# Reading the interface of a two-helix minibinder against a DUF7674 family protein

Target, a DUF7674 family protein from Actinomycetospora: MGSNDDVPINEDDGRRVAEAIAATSSVAGELVRDHEAEHGEILPTLLLDEIGQWFVDTLGRDANACRAVDAVSELYETGDDDIQTIVVTGFLEAMPHVGHTGREVVDQLSGALRAELRGMENRTPN

Starting design, a 73-residue minibinder: PTLAQLLDAVIRLAIKITKLLEELESGAVPRNAASQRRLDRLLDEYSRAVRAYEEQEERDAASGGGSAAAASQ

Modelled complex:
């Protein structure tokens, strides 16, 4: 039990995030495999940053990206504090700022993710 | 993976770390157990991304072809 108190990264968190994303489509599965091949392991914050960029780059119009974002929402709503932190710092930080290209995708986020994003922006408006 | 891709990952994590450090310094994010765990995770992923970069640099050097590819980019 005490070993996890001294190590902030849990490889189980990376696997859990990766499996949730990969399960949504074969395209998402390929993205996860490419990520793992590139880094030799899953870096879950970076992976969700990549998912966020994919969602924004496709303007929320790609069905596979939307399904991946639905899985991000489920991770946030059902996850522990560590999983929720990964979602916030990875996925939500990839969302466009107010006035930037692609900001309208924020309207597609779940209520919980949208509320969290608003909280982040109220603390640091930039 | 290319060194450029791995470096991009390192840079993106560094930007997230810098942002959090600025928020802690300004007081926009309070210093508590939650924000410390957030910072620790980012630092750990950063360290792992740097290791992946260094291991690829070593593989490129061992293959004997890395200098030509790096020079072209």
């Amino acid at each position: 039990m005490g070993s996890n108190d001294d190590v902030p990264i849990n490889e189980d968190d990376g696997r859990r995030v990766a499996e949730a994303i990969a399960a949504t489509s074969s395209v998402a599965g390929e993205l996860v495999r490419d990520h793992e091949a590139e880094h030799g392991e899953i870096l879950p914050t970076l992976l969700l940053d990549e998912i966020g960029q994919w969602f924004v780059d496709t303007l929320g119009r790609d069905a596979n990206a939307c399904r991946a974002v639905d899985a991000v929402s489920e991770l946030y709503e059902t996850g522990d504090d560590d999983i929720q932190t990964i979602v916030v710092t990875g996925f939500l930080e990839a969302m466009p700022h107010v006035g930037h290209t692609g900001r309208e995708v924020v309207d597609q986020l779940s209520g919980a993710l949208r509320a969290e994003l608003r909280g982040m922006e109220n603390r640091t408006p930039n | 993976p290319t060194l450029a891709q791995l470096l991009d990952a390192v840079i993106r994590l560094a930007i997230k770390i810098t942002k959090l450090l600025e928020e802690l310094e300004s007081g926009a994010v309070p210093r508590n157990a939650a924000s410390q765990r957030r910072l620790d995770r980012l630092l750990d992923e950063y360290s792992r991304a740097v290791r992946a970069y260094e291991e690829q640099e070593e593989r490129d050097a061992a293959s004997g072809g890395g200098s030509a590819a790096a020079a072209s980019q």

The structures and binding outcomes described here are all computational predictions, not laboratory measurements.

## Helix 1 beside D49 and E93

Step 1 made two substitutions in helix 1 of the starting design, K16I and E23V. K16 packed on the target's T45 and D49, formed salt bridges with D49 and E93, and hydrogen-bonded to the backbone of T89. E23 only packed on the target's T124. The pair scored far below the starting design, which stayed the best design so far. I16 kept just a packing contact with T89, while V23 still touched T124. A likely reason is that isoleucine has no charge to offer the acidic D49 and E93.

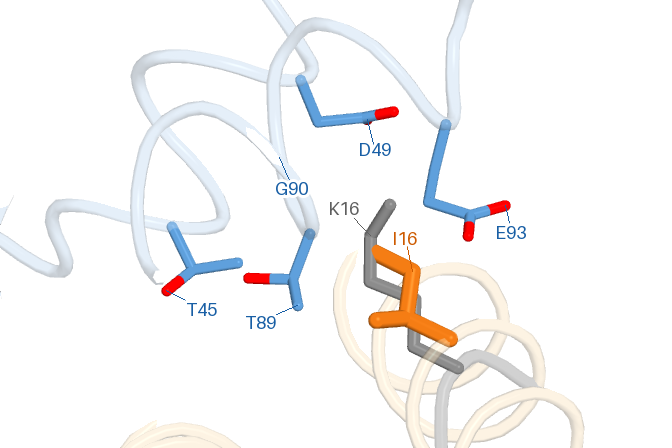
K16I in close-up, with the old side chain gray, the new one orange and the target's T45, D49, T89, G90 and E93 blue. Dashes in these pictures mark polar contacts in a single prediction; the text follows the consensus of the predictions, so the two can differ.

## Helix 2 from E41 to T45, and across to D13 and D81

Step 2 combined A28Q, in the loop between the helices, with E45L and R48H in helix 2. A28 made only marginal contact with the target's R123 and T124. E45 packed on L43, P44 and T45 and hydrogen-bonded to T45 and to the backbone of T45 and L46. R48 packed on E41 and L43 and formed a salt bridge with E41. The trio was strongly disfavored by the calculation and was dropped. The model gave no dependable placement for the new side chains. Leucine cannot form the hydrogen bonds that E45 made, which may be part of the problem.

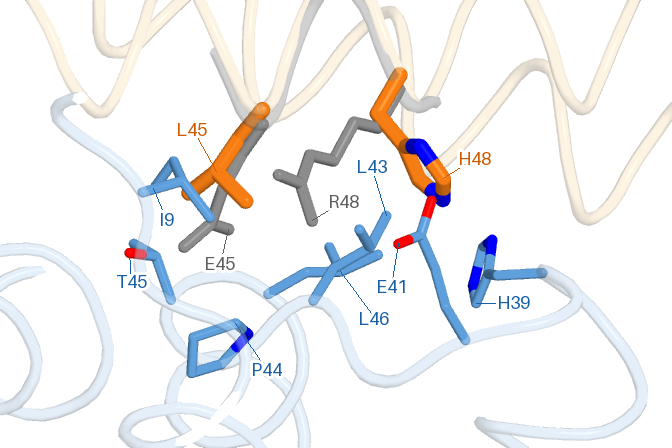
E45L and R48H, laid onto the earlier design's pose, with target residues I9, H39, E41, L43, P44, T45 and L46.

Step 3 brought together L6A in helix 1 and R37H and R41D in helix 2. L6 packed on the target's H39, R37 formed salt bridges with D81 and D82, and R41 packed on I9 and I86 while pairing with D13. Against the best design so far, this set was predicted to be highly deleterious, and it was not kept. Again no reliable pose emerged. R41D put a negative charge where the target already has one, D13, so repulsion probably contributed.

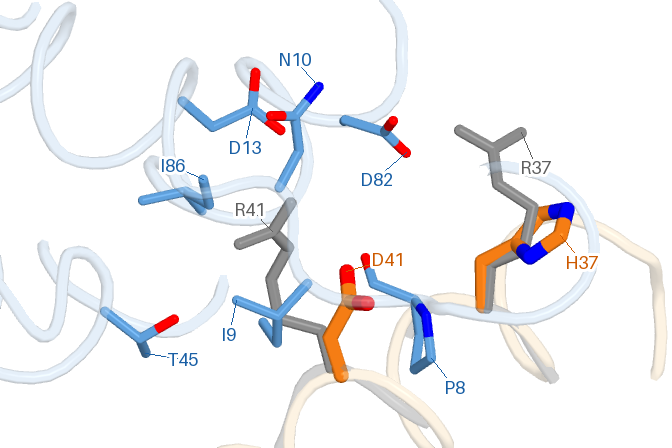
R41D and R37H, laid onto the earlier design's pose, with target residues P8, I9, N10, D13, T45, D82 and I86.

Step 4 tested L6A again, now with R41K and A52G. The starting residues were the same L6 and R41, plus A52, a helix 2 alanine packed on the target's H39. Predicted binding was reduced, though not as severely as in the steps before, and the best design so far was unchanged. K41 kept the salt bridge with D13, added one with D82, and hydrogen-bonded to N10. A6 and G52 were left with only slight contacts, to E38 and H39 respectively. The lost side-chain bulk near H39 may therefore have outweighed the gains at K41.

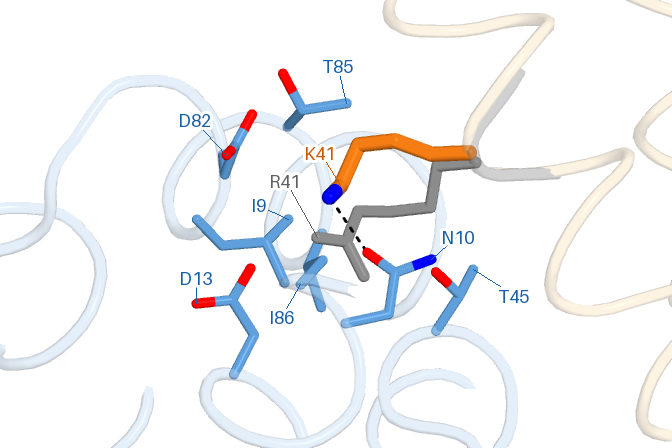
R41K in close-up, with target residues I9, N10, D13, T45, D82, T85 and I86.

Step 5 joined Q5N in helix 1 to R37S and E45W in helix 2. Q5 lay at the margin of the interface near the target's E38; R37 paired with D81 and D82; E45 held its network on L43, P44, T45 and L46. The combination scored far below the best design so far and was set aside, with no trustworthy placement for any of the three. Tryptophan is much bulkier than glutamate and carries no charge, so it was probably a poor replacement at a site that relied on hydrogen bonds.

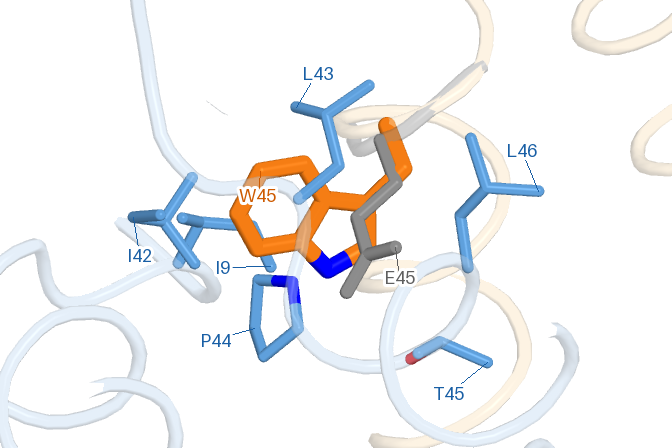
E45W, laid onto the earlier design's pose, with target residues I9, I42, L43, P44, T45 and L46.

## Both helices around H39, T45 and D49

Step 6 placed three substitutions in helix 1: Q5Y, L6R and K16N. Q5 was peripheral, L6 packed on the target's H39, and K16 made its salt bridges with D49 and E93. The result was a large predicted loss, so none was carried forward. The modelled complex was not dependable at these positions. Asparagine, like the isoleucine of step 1, lacks the positive charge that suited D49 and E93.

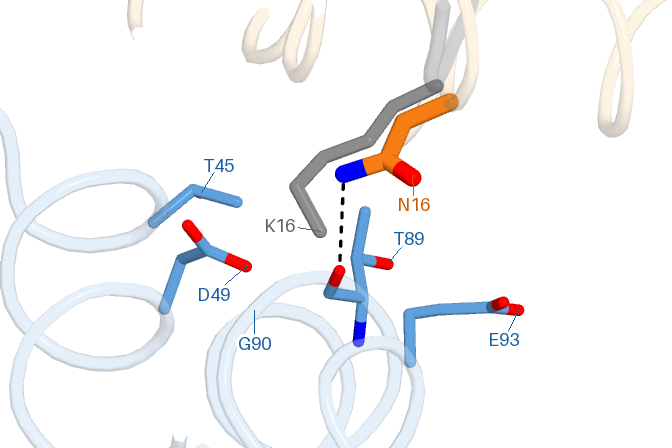
K16N in close-up, with target residues T45, D49, T89, G90 and E93.

Step 7 paired E45R with R48Q, both in helix 2. E45 hydrogen-bonded around the target's T45 and L46, and R48 formed the salt bridge with E41. This pair, too, was strongly disfavored by the calculation, and the best design so far stood. Neither new side chain settled into a credible position. Glutamine is neutral and cannot replace the salt bridge to E41, which offers one plausible explanation.

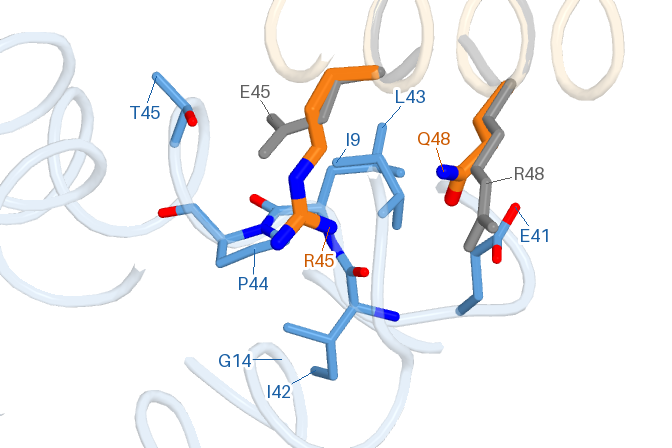
E45R and R48Q, laid onto the earlier design's pose, with target residues I9, G14, E41, I42, L43, P44 and T45.

Step 8 combined A9F in helix 1 with R48Y and A52H in helix 2. A9 packed on the target's L46, R48 on E41 and L43 with its salt bridge, and A52 on H39. The trio scored far below the best design so far and was rejected, even though it touched more of the target. F9 reached E38, H39 and L46, and H52 packed on E38 and H39 and hydrogen-bonded to their backbone. Y48 still packed on E41 and L43 but had no charge to pair with E41, a loss that the added contacts apparently did not repay.

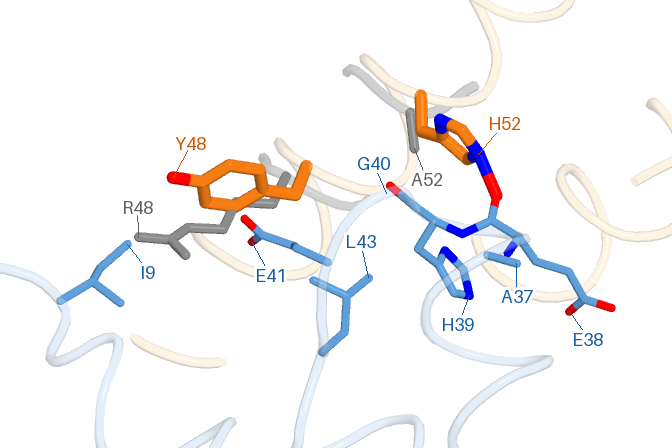
R48Y and A52H in close-up, with target residues I9, A37, E38, H39, G40, E41 and L43.

Step 9 made D44K and E45R, neighbors in helix 2. D44 packed on the target's I9, and E45 had its usual contacts with L43, P44, T45 and L46. The calculation predicted a severe loss, and both were discarded. No confident arrangement was found for either residue. Arginine at 45 is longer than glutamate and opposite in charge, so the original hydrogen-bonding pattern was probably not retained.

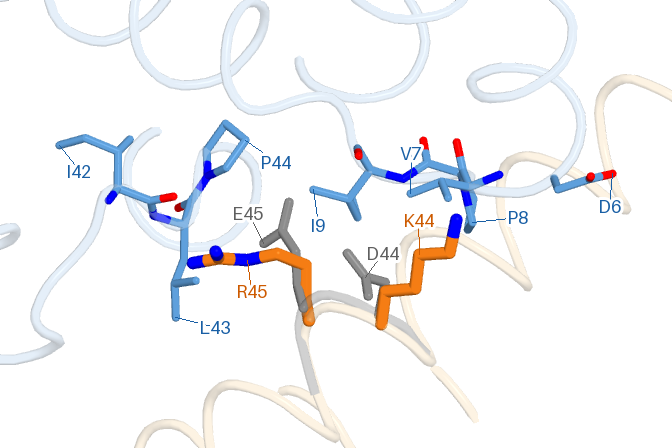
E45R and D44K, laid onto the earlier design's pose, with target residues D6, V7, P8, I9, I42, L43 and P44.

## The middle of helix 1 against L43 to L46

Step 10 made L13Y in helix 1 and A33G in helix 2. Neither L13 nor A33 had a steady contact with the target. Together they were predicted to be beneficial, and both were carried forward in a new best design so far. Y13 packed on the target's L43, T45 and L46 and hydrogen-bonded to the backbone of L46. E45 gave up its contact with L43 and its own bond to L46. The likely gain is tyrosine's mix of an aromatic ring and a polar hydroxyl, while G33 still touched nothing steadily, so its share is unknown.

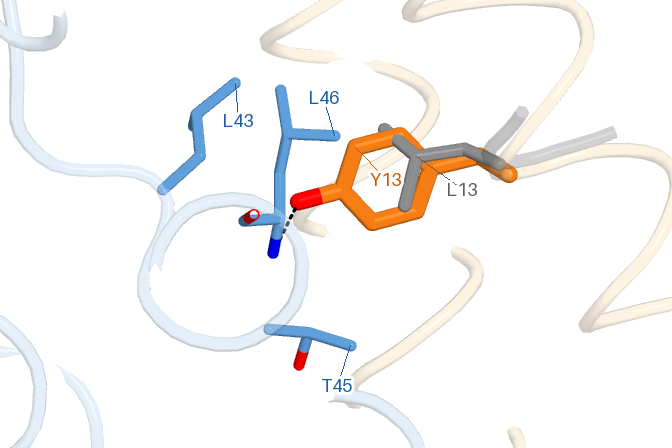
L13Y in close-up, with target residues L43, T45 and L46.

Step 11 tried P1A at the binder's first residue, Y13R in helix 1 and R51L in helix 2. P1 packed on the target's E38, Y13 held its new contacts on L43, T45 and L46, and R51 lay at the fringe near E41. Predicted binding was greatly reduced, and the best design so far kept P1, Y13 and R51. None of the replacements had a dependable pose. Arginine lacks the aromatic ring that Y13 set against the two leucines, which may explain some of the loss.

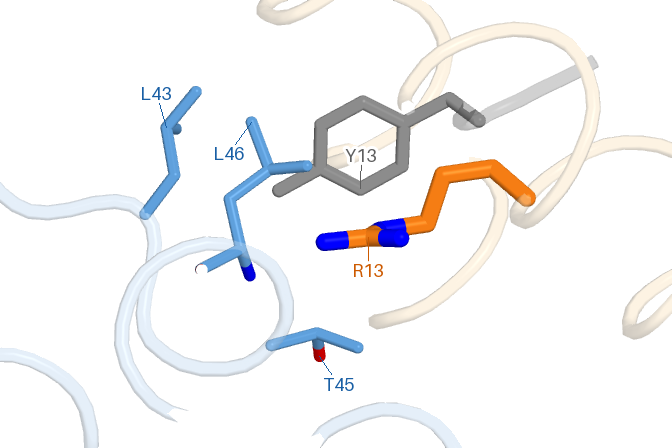
Y13R in close-up, with target residues L43, T45 and L46.

Step 12 changed helix 1 at three places: Q5G, L7Y and R12Q. Q5 barely met the target's E38, L7 had no steady contact, and R12 formed a salt bridge with D49. The set scored above the best design so far and replaced it, with all three substitutions kept. G5 now hydrogen-bonded through its own backbone to H39, and Q12 packed on L46. Elsewhere, K19 gained a salt bridge with E93. Losing R12's charge was perhaps tolerable because K16 still paired with D49; Y7 made no steady contact, so the contacts do not explain its role.

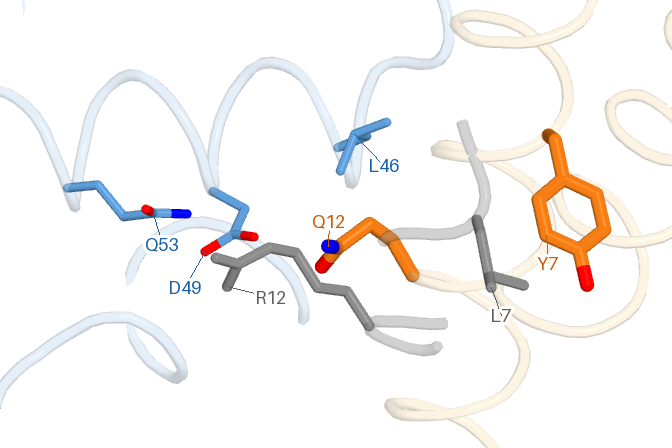
R12Q and L7Y in close-up, with target residues L46, D49 and Q53.

## Helix 2 against D13, T85 to E93, and E41

Step 13 combined L21E in helix 1 with R38Q and R41Q in helix 2. L21 had no steady contact. R38 packed on the target's T85 and V88 and paired with E93, while R41 packed on T85 and I86 and paired with D13. The trio was predicted to be deleterious, and the best design so far was retained. Q38 kept T85 and hydrogen-bonded to T89; Q41 kept only I86. Both salt bridges were gone, as expected for neutral side chains, and that is the probable cause.

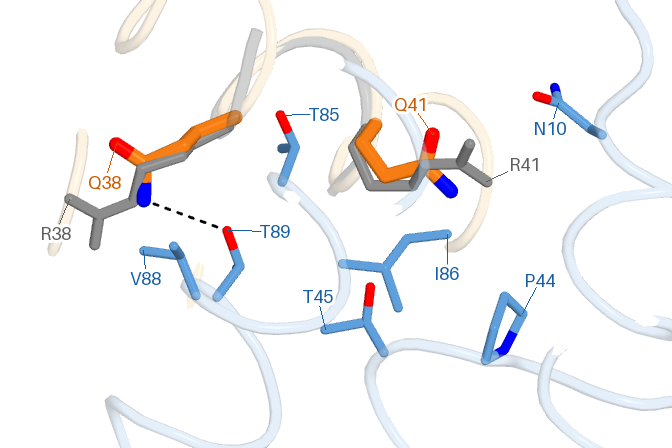
R41Q and R38Q in close-up, with target residues N10, P44, T45, T85, I86, V88 and T89.

Step 14 made L42T and R48Q in helix 2. L42 packed on the target's T89. R48 packed on E41 and L43, paired with E41, and now also hydrogen-bonded to the backbone of I42. The pair was heavily disfavored by the calculation and went no further. No firm placement was found for either side chain. Threonine is smaller than leucine and glutamine is uncharged, so both sites probably lost something useful.

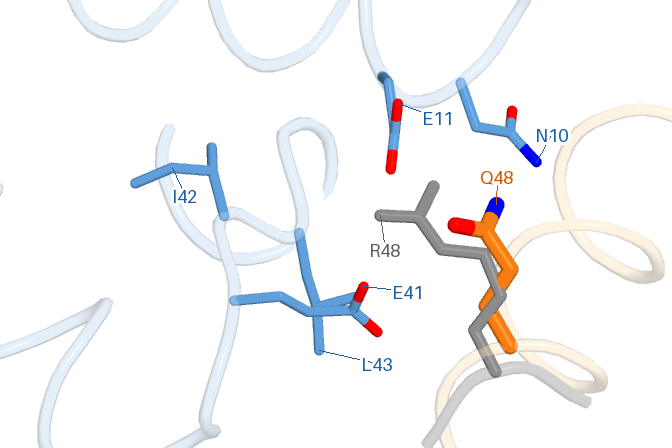
R48Q in close-up, with target residues N10, E11, E41, I42 and L43.

Step 15 made R38L and E45D in helix 2. R38 packed on the target's T85 and V88 and paired with E93; E45 packed on P44 and T45 and hydrogen-bonded to T45 and its backbone. The outcome was a large predicted drop, and the best design so far was unchanged. L38 packed on V88 and T89 without the salt bridge, and D45 kept one hydrogen bond to T45 but no packing. Aspartate has the same charge as glutamate but is shorter, which may account for the reduced contact.

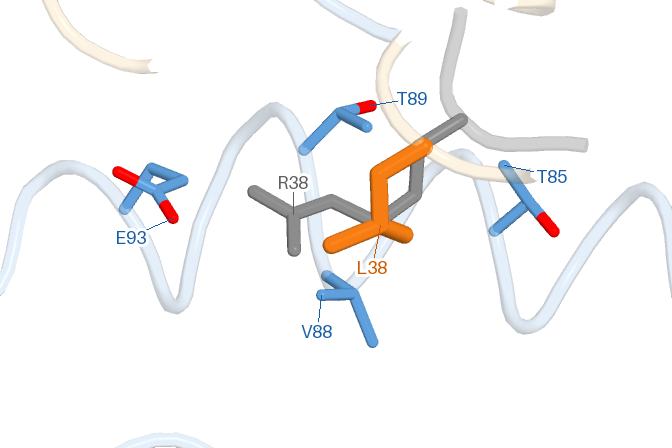
R38L in close-up, with target residues T85, V88, T89 and E93.

Step 16 combined A9I in helix 1, A28D in the loop and R48Q in helix 2. A9 packed on the target's H39, A28 grazed R123 and T124, and R48 made its contacts with E41, I42 and L43. This set scored far below the best design so far and was not adopted. I9 gained L46, D28 changed little, and Q48 still packed on E41 and L43. What Q48 lacked was the salt bridge to E41 and the bond to the backbone of I42, so the missing charge is again the likeliest factor.

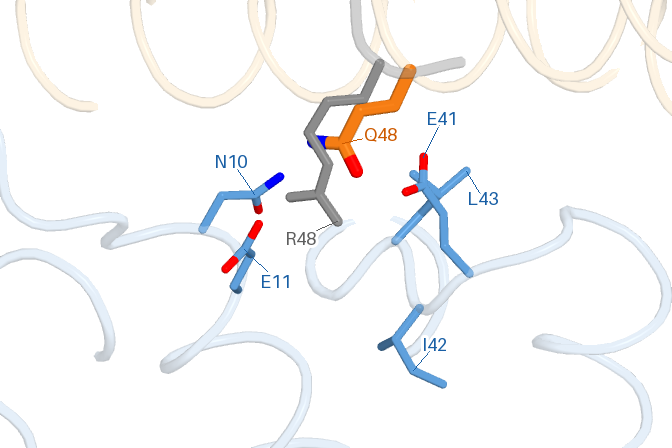
R48Q in close-up, with target residues N10, E11, E41, I42 and L43.

## The finished complex

The overall best was the design from step 12, carrying Q5G, L7Y, R12Q, L13Y and A33G. It is predicted to bind far better than the starting design.

Final design: PTLAGLYDAVIQYAIKITKLLEELESGAVPRNGASQRRLDRLLDEYSRAVRAYEEQEERDAASGGGSAAAASQ

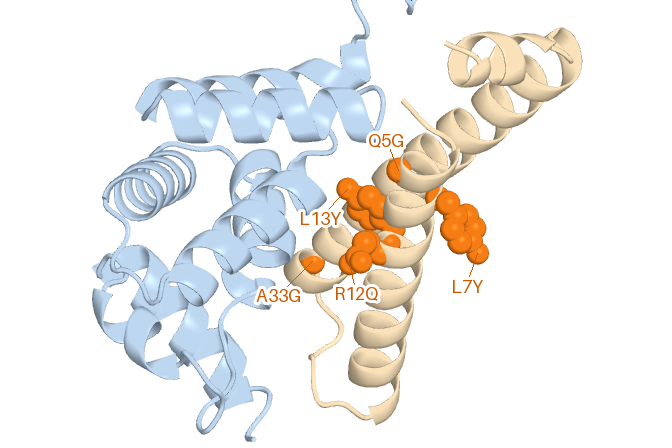
The whole final complex, target pale blue and binder pale orange, with side chains that differ from the start as orange spheres.

## What this target wants from a binder

The predictions favor a binder that answers the target's acidic residues with positive charge. In the final model, the binder's K16 pairs with the target's D49, K19 and R38 with E93, R41 with D13, and R48 with E41. Neutral replacements at 16, 38 and 48 appeared only in sets that scored lower, as did R41Q. Lysine at 41 kept the pairing with D13, and its set lost less than the one with aspartate there, but the partners differed. R12 was the exception: its charge could go, in company with two other changes.

Position 45 favors glutamate, with both its length and its acid group. Leucine, tryptophan, arginine and aspartate all appeared in sets that fell far behind. Position 13 favors tyrosine, which can pack on L43 and L46 and also hydrogen-bond. The binder's L6, near H39, and L42, on T89, are best left as leucines, since smaller replacements, and arginine at 6, came only with losses.

Extra contact is not a reliable guide. Larger residues at 9 and 52 touched more of the target in sets that scored far lower. Every step changed at least two positions, so these are preferences drawn from combinations, not proven effects of single residues.